# Fitting a minibinder to a reactive intermediate/imine deaminase

A methionine, with its long, flexible, nonpolar side chain, sits in a loop of our target, a reactive intermediate/imine deaminase from Actinomycetes. The site around it consists mostly of loops, with a few helical residues.

Target sequence: MPSAAGPPLSTSRWIGDQLHTSGIVAMTPGRDLSSDVNVQIQTIFDQLAGLLSSNDLSTSSVGSVSVYLASMEYFDALNTAYREFFGPPYPVRTTISCGLFPGVLVEMSIIATGRNEQRGEILP

Starting minibinder, 67 residues: DDDTYARALAYARAEAREQGLTGYEPGVVRIVRDDDDDDDDYFYIGFRDRDDDDDIWQIYGMVRIRR

A model of the two together, with the target as the first chain:
Amino acid sequence: MPSAAGPPLSTSRWIGDQLHTSGIVAMTPGRDLSSDVNVQIQTIFDQLAGLLSSNDLSTSSVGSVSVYLASMEYFDALNTAYREFFGPPYPVRTTISCGLFPGVLVEMSIIATGRNEQRGEILP
Amino acid sequence: DDDTYARALAYARAEAREQGLTGYEPGVVRIVRDDDDDDDDYFYIGFRDRDDDDDIWQIYGMVRIRR
């Protein structure tokens, strides 16, 4: 058993046929954490798209989204990018404002429904 | 300052070694703030499981680096 002292969380985890994620923030090493909320939102959506793709899922697989904003002033910017990323029919959603790590303006977590690759299903 | 980025990353790598985080890749991101501190840069340190093929990083902590 590793004695790693990393954060006590999984980035994502399958629970039955649902993929759950931890909160995703716009942390992309090699780039600045932008003070522009539009850049942070797009960064999170790029990361989410990558996660979904690596699990053979798409945005249409996402049934639930939790959004945490540093301020409700970012609500319209969120909705603009959100409409482009998901498209209808939209996931269910909760959006609140709350304290986030300094400089983090947006955090999101999702639940997607799909096929758990660990189930080992082989198609002819 | 590019020099502060390299020092923050060196710090993150040293922290990973000290804490025994052998399965994780360290990384840093500079925090851009509205009222800049002319003397210091601030970075989040994050870790990613080396075996993951996604680009999602978990924030571990923050460091201040003198320019």

Nothing here is measured: every structure and every effect on binding is a model's prediction. Each design adds substitutions to the template, meaning the best binder so far, and is compared with it.

## Design 1

How do Val29Ala and Arg30Met affect the binder's recognition of the target?

Prediction: Recognition suffers greatly. In the template's first strand, Val29 rests against target Met27, while Arg30 forms a salt bridge with target Asp32 and a backbone hydrogen bond with target Leu33. The variant cannot be placed reliably. Lost nonpolar bulk, lost charge or both may be responsible.

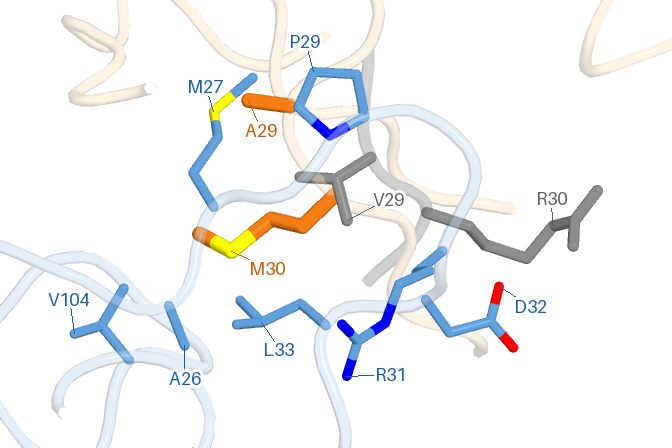
Val29Ala and Arg30Met on the template's pose, with old side chains gray, new ones orange and target residues, including Met27, Asp32 and Leu33, blue. Throughout, dashed lines are the polar contacts of just the one model drawn; some don't hold up in repeat predictions, and the text doesn't count them.

## Design 2

Is the effect of Arg30Gln and Ile56Met on affinity positive, negative, or null?

Prediction: Strongly negative. No dependable binding geometry emerges. Neutral glutamine cannot keep the salt bridge to target Asp32, and methionine may fit less well where the binder's branched loop residue Ile56 meets target Thr11, Ile24 and Leu51.

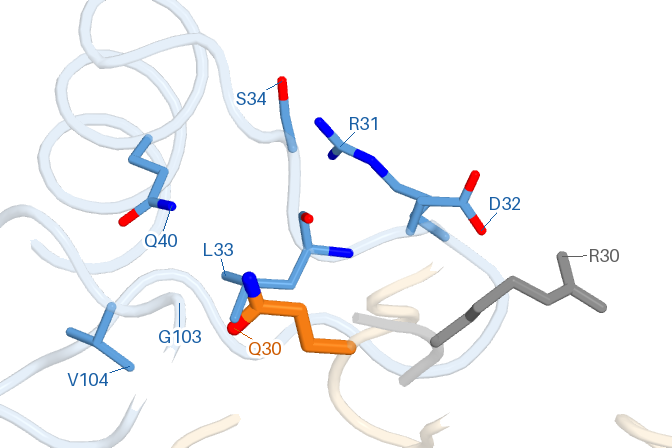
Arg30Gln on the template's pose, near target Arg31, Asp32 and Leu33.

## Design 3

If Val32Pro and Val63Thr were the only differences from the template, would binding remain the same?

Prediction: No, it would increase. Binder Val32 touches target Asp32 and shares a backbone hydrogen bond with Leu33. Proline gives up both and lies against target Leu33 and Ser35, perhaps usefully stiffening its own loop. Position 63, in the third strand, has no lasting target contact either way. Both substitutions join the template.

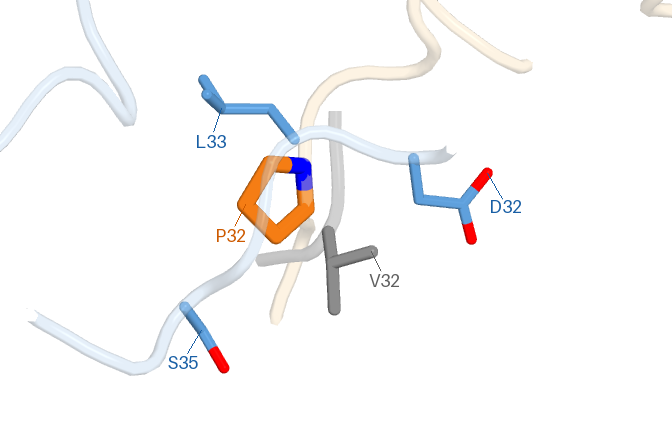
Val32Pro beside target Asp32, Leu33 and Ser35.

## Design 4

What do Ile31Arg and Ile45Leu do to recognition?

Prediction: Recognition suffers. Arginine at loop position 31 touches target Pro102 more fully than isoleucine does, while position 45, in the second strand, still only grazes target Met27. Binder Phe47 gains contact with target Pro7, and binder Gln58 a hydrogen bond to target Gly23, so the contacts do not explain the decline.

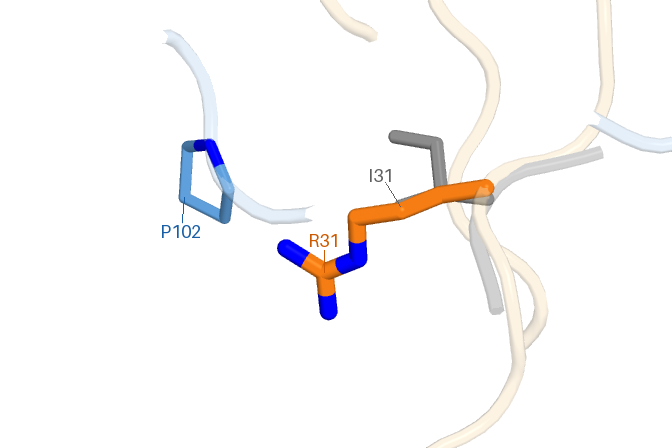
Ile31Arg beside target Pro102.

## Design 5

Do Asp53Glu and Tyr60Arg have a positive, negative, or null effect on affinity?

Prediction: Negative. Loop position 53 loses its faint contact with target Ser54. In the third strand, Arg60 leans on target Pro7, which tyrosine only brushes, but binder Tyr44 leaves target Leu33. A charged side chain may be a poor partner for the proline ring.

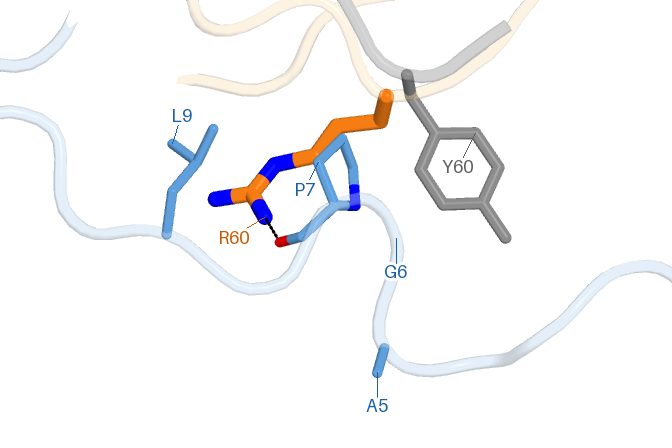
Tyr60Arg near target Ala5, Gly6, Pro7 and Leu9.

## Design 6

With only Val28Phe and Val29Met added, would binding remain the same?

Prediction: No, it would decrease. Position 28 keeps its backbone hydrogen bond to target Gly30. Met29 retains valine's contacts with target Met27 and Thr28 and adds Ala26, Asp32 and Leu33. However, binder Tyr5, Pro32 and Tyr44 each lose a contact, suggesting that extra bulk on the first strand displaces other parts of the interface.

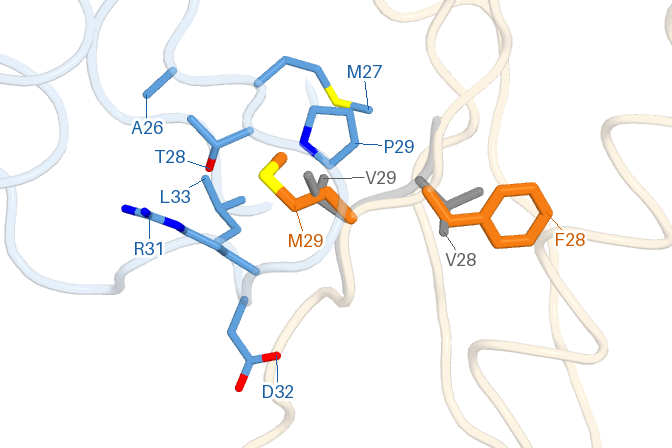
Val28Phe and Val29Met along the target loop from Ala26 to Leu33.

## Design 7

Can you work out how Val28Tyr and Ile56Ser affect recognition?

Prediction: Recognition suffers badly. The model finds no convincing complex. Serine is probably too small and polar to replace Ile56 among target Thr11, Ile24, Gln47 and Leu51. Tyrosine could in principle keep Val28's backbone bond to target Gly30, though its bulk may also interfere.

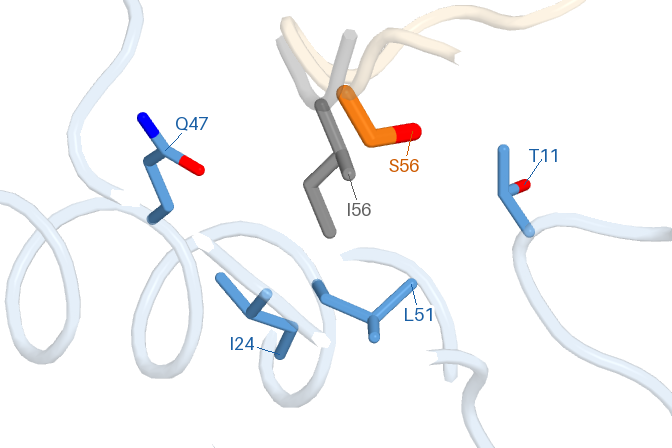
Ile56Ser among target Thr11, Ile24, Gln47 and Leu51.

## Design 8

Is the combined effect of Tyr5Met, Asp55Asn and Gln58His on affinity positive, negative, or null?

Prediction: Positive. In the third strand, His58 preserves glutamine's contact with target Leu9 and hydrogen bond to Thr11, and now packs against Thr11 too, as a polar ring is suited to do. In the helix, Met5 gives up tyrosine's hydrogen bond to target Gly30 but touches both Gly30 and Arg31. Loop position 55 still just brushes target Gln47. All three substitutions are kept, with their separate contributions unknown.

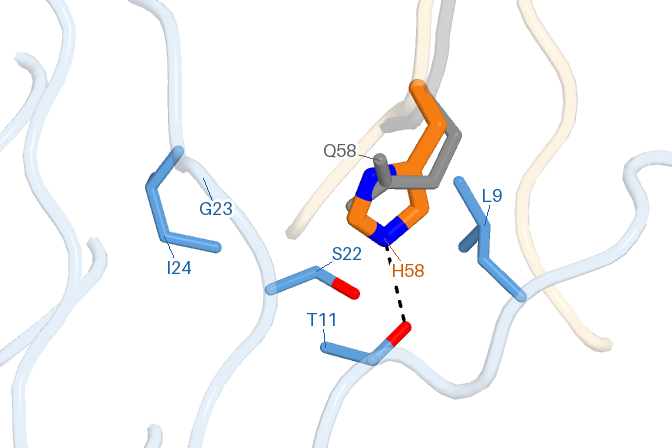
Gln58His near target Leu9, Thr11 and Ile24.

## Design 9

Would binding stay the same with Ile59Phe and Gly61Tyr?

Prediction: No, it would decrease. In the third strand, Ile59 contacts target Val25 and Phe101, whereas phenylalanine meets Met27 and Pro29. Tyr61 reaches target Pro2, where glycine has no regular partner. Binder Tyr44 also loses target Leu33 and Phe101, so uncovering that nonpolar surface may outweigh the gains.

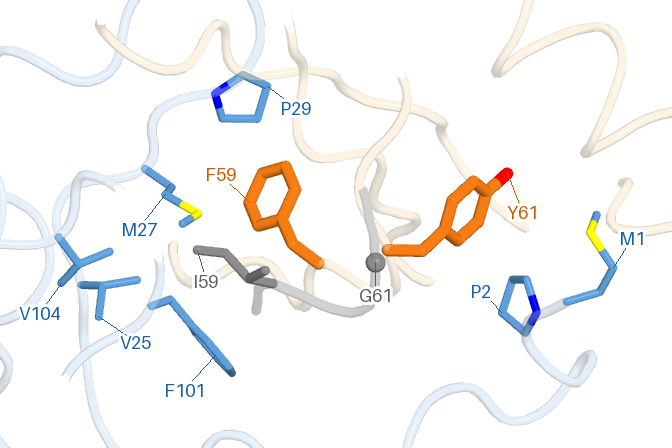
Ile59Phe and Gly61Tyr with target Pro2, Val25, Met27, Pro29 and Phe101.

## Design 10

How does recognition respond to Leu21Lys and Pro32Asp?

Prediction: It suffers severely. In the template, these loop residues touch target Gly6 and Leu33, respectively, but the variant's placement is uncertain. Both substitutions put a charge against uncharged surface, where shedding water is probably costly.

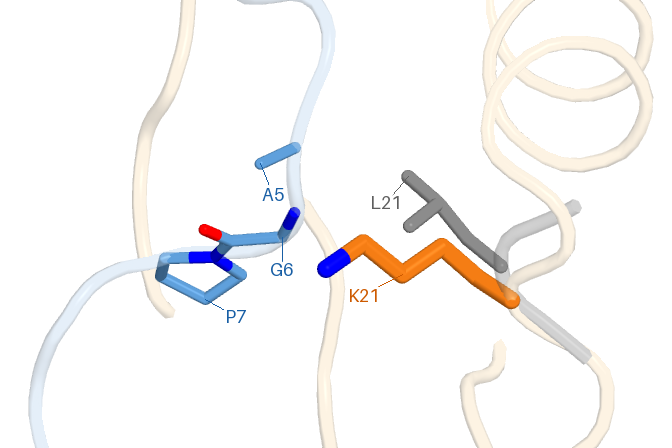
Leu21Lys on the template's pose, near target Ala5, Gly6 and Pro7.

## Design 11

Are Phe47Leu and Trp57Phe together positive, negative, or null for affinity?

Prediction: Positive. The smaller side chains keep the same target partners: Pro7 for position 47 in the second strand, and Met27 and Pro29 for loop position 57. Binder Tyr44 gains contact with target Met27, so trimming bulk may let the surfaces settle together. This design becomes the template.

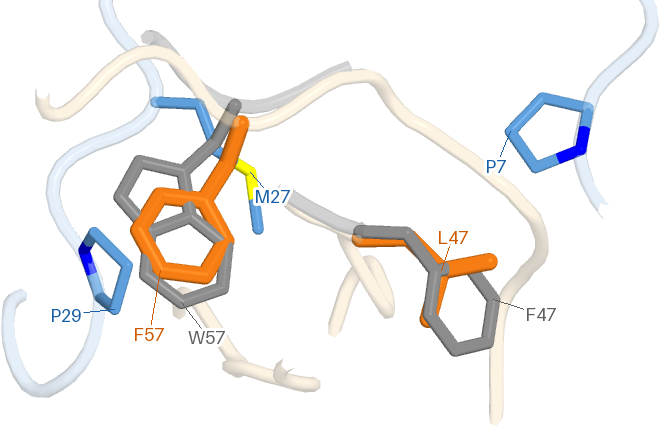
Phe47Leu and Trp57Phe with target Pro7, Met27 and Pro29.

## Design 12

If only Tyr24Met and Asp51Lys were introduced, would binding be unchanged?

Prediction: No, it would fall sharply. Tyr24, in the first strand, covers target Pro2, Gly6 and Pro7, while methionine merely grazes Ser3. Aromatic rings pack well against prolines, which may explain the loss. Loop position 51 has no stable contact either way, but its charge reversal could matter too, and neighbouring Asp52 loses a hydrogen bond to target Thr11.

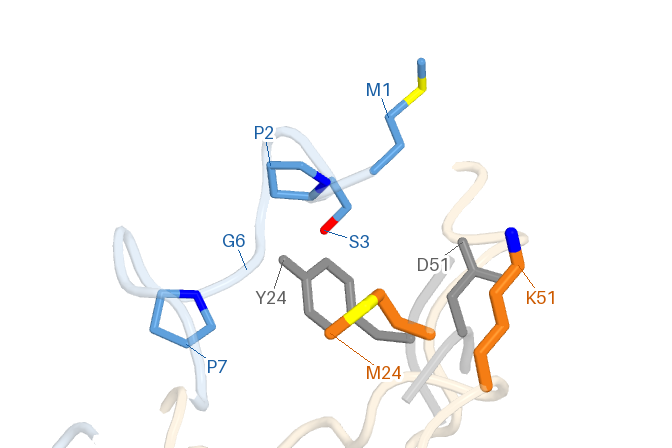
Tyr24Met and Asp51Lys with target Pro2, Ser3, Gly6 and Pro7.

## Design 13

What happens to recognition with Tyr44Arg and Leu47Met?

Prediction: Recognition suffers greatly. Tyr44, in the second strand, lies against target Met27, Phe101 and Pro102 and hydrogen-bonds to that proline's backbone. Charged arginine seems ill suited to this patch. With no trustworthy complex for the variant, a cost from replacing Leu47 beside target Pro7 cannot be excluded.

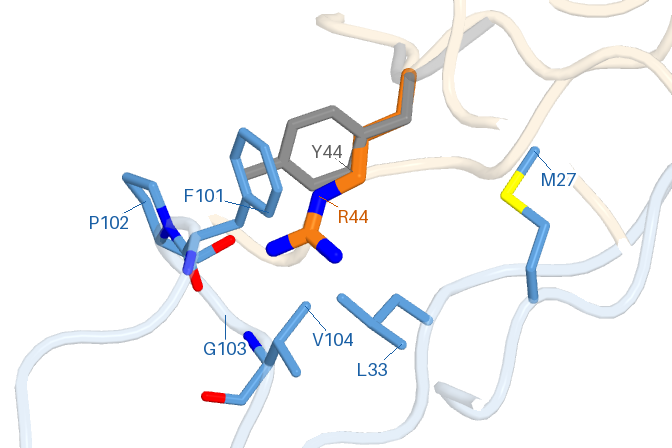
Tyr44Arg on the template's pose, near target Met27, Phe101 and Pro102.

## Design 14

Is the effect of Val29His and Ile56Leu on affinity positive, negative, or null?

Prediction: Strongly negative. The binder has no well-defined position on the target. Histidine brings a polar ring where valine meets target Met27. Leucine matches isoleucine's size but branches differently, which may spoil the fit against target Thr11, Ile24, Gln47 and Leu51.

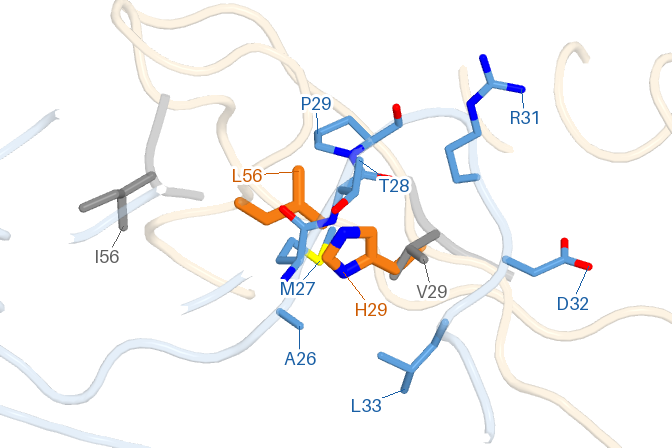
Val29His and Ile56Leu on the template's pose, with target Met27, Thr28 and Leu33.

## Design 15

Would Met5Leu and Phe57Trp leave binding the same?

Prediction: No, it would decrease. Leu5 keeps contact with target Gly30 but loses Arg31. Trp57 touches target Met27 and Pro29 as phenylalanine does, yet binder Tyr44 loses the Met27 contact gained in Design 11. Both designs are consistent with phenylalanine fitting better, though neither isolates it.

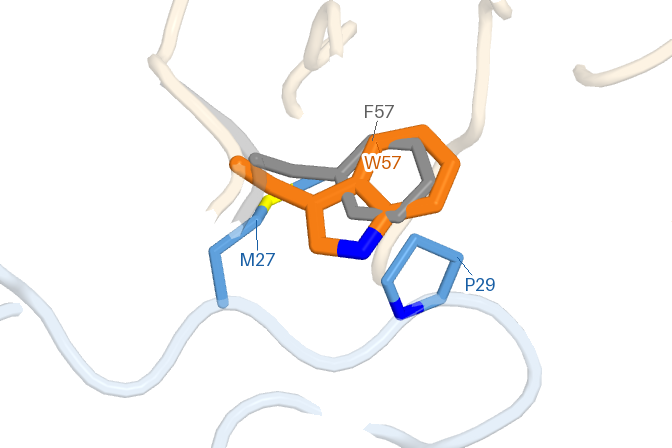
Phe57Trp beside target Met27 and Pro29.

## Design 16

How do Pro26Val and Gly46Val change recognition?

Prediction: Recognition improves. In the second strand, Gly46 scarcely reaches target Met27, whereas valine packs against it, plausibly filling a gap. Binder Ile59 trades target Val25 for Met27, which binder Phe57 releases. Position 26, in the first strand, has no persistent contact, though removing proline could help the strand form. Both substitutions are carried forward.

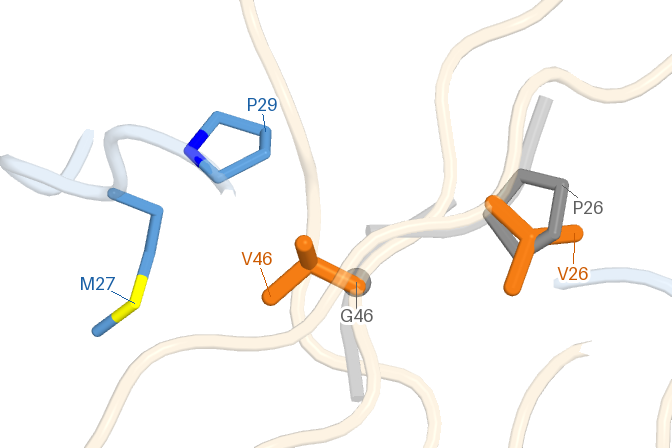
Pro26Val and Gly46Val with target Met27 and Pro29.

## Design 17

Do Ile56Val and Ile59Thr have a positive, negative, or null effect on affinity?

Prediction: Negative. Val56 keeps target Thr11 and Ile24 but no longer reaches Gln47 or Leu51. Thr59 keeps target Phe101 but loses Met27. The shorter side chains probably bury less nonpolar surface.

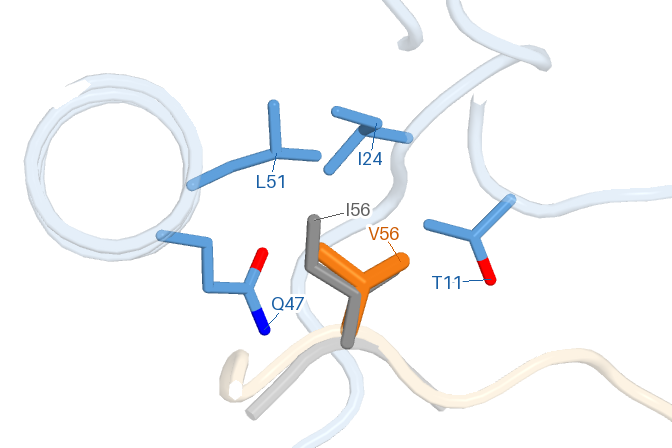
Ile56Val among target Thr11, Ile24, Gln47 and Leu51.

## What the target wants from a binder

Design 16 is the best overall, predicted to be far better than the starting binder. It carries Tyr5Met, Pro26Val, Val32Pro, Gly46Val, Phe47Leu, Asp55Asn, Trp57Phe, Gln58His and Val63Thr.

Final sequence: DDDTMARALAYARAEAREQGLTGYEVGVVRIPRDDDDDDDDYFYIVLRDRDDDDNIFHIYGMTRIRR

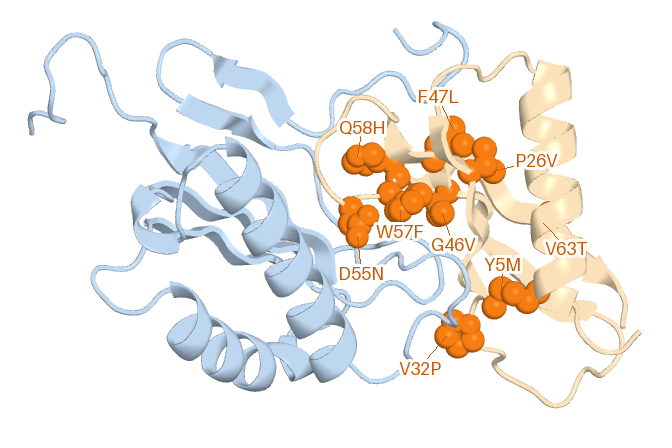
The final complex, with the target pale blue, the binder pale orange and side chains that differ from the start as orange spheres.

Because substitutions always come in groups, preferences at single positions are inferences. The predictions favor surrounding target Met27 with branched nonpolar side chains, here binder Val29, Val46 and Ile59, with an aromatic Tyr44 spanning to target Phe101 and Pro102. Along the Met27 loop, they favor binder Phe57 against target Pro29, binder Met5 against Gly30 and Arg31, and binder Pro32 against Leu33. Binder Arg30 supplies a positive charge for target Asp32 and, with Val28, backbone hydrogen bonds to that loop.

Elsewhere, the predictions favor an aromatic ring at binder position 24 over target Pro2 and Pro7, leucine at 47 beside Pro7, and histidine at 58 to bond with target Thr11. At binder position 56 they favor isoleucine, which reaches from target Ile24 to Leu51.

They argue against new charges at binder positions 21, 32, 44 and 60, removing the charge at 30, shrinking 56 or 59, and adding bulk at 28, 29 or 59, even when it creates new contacts.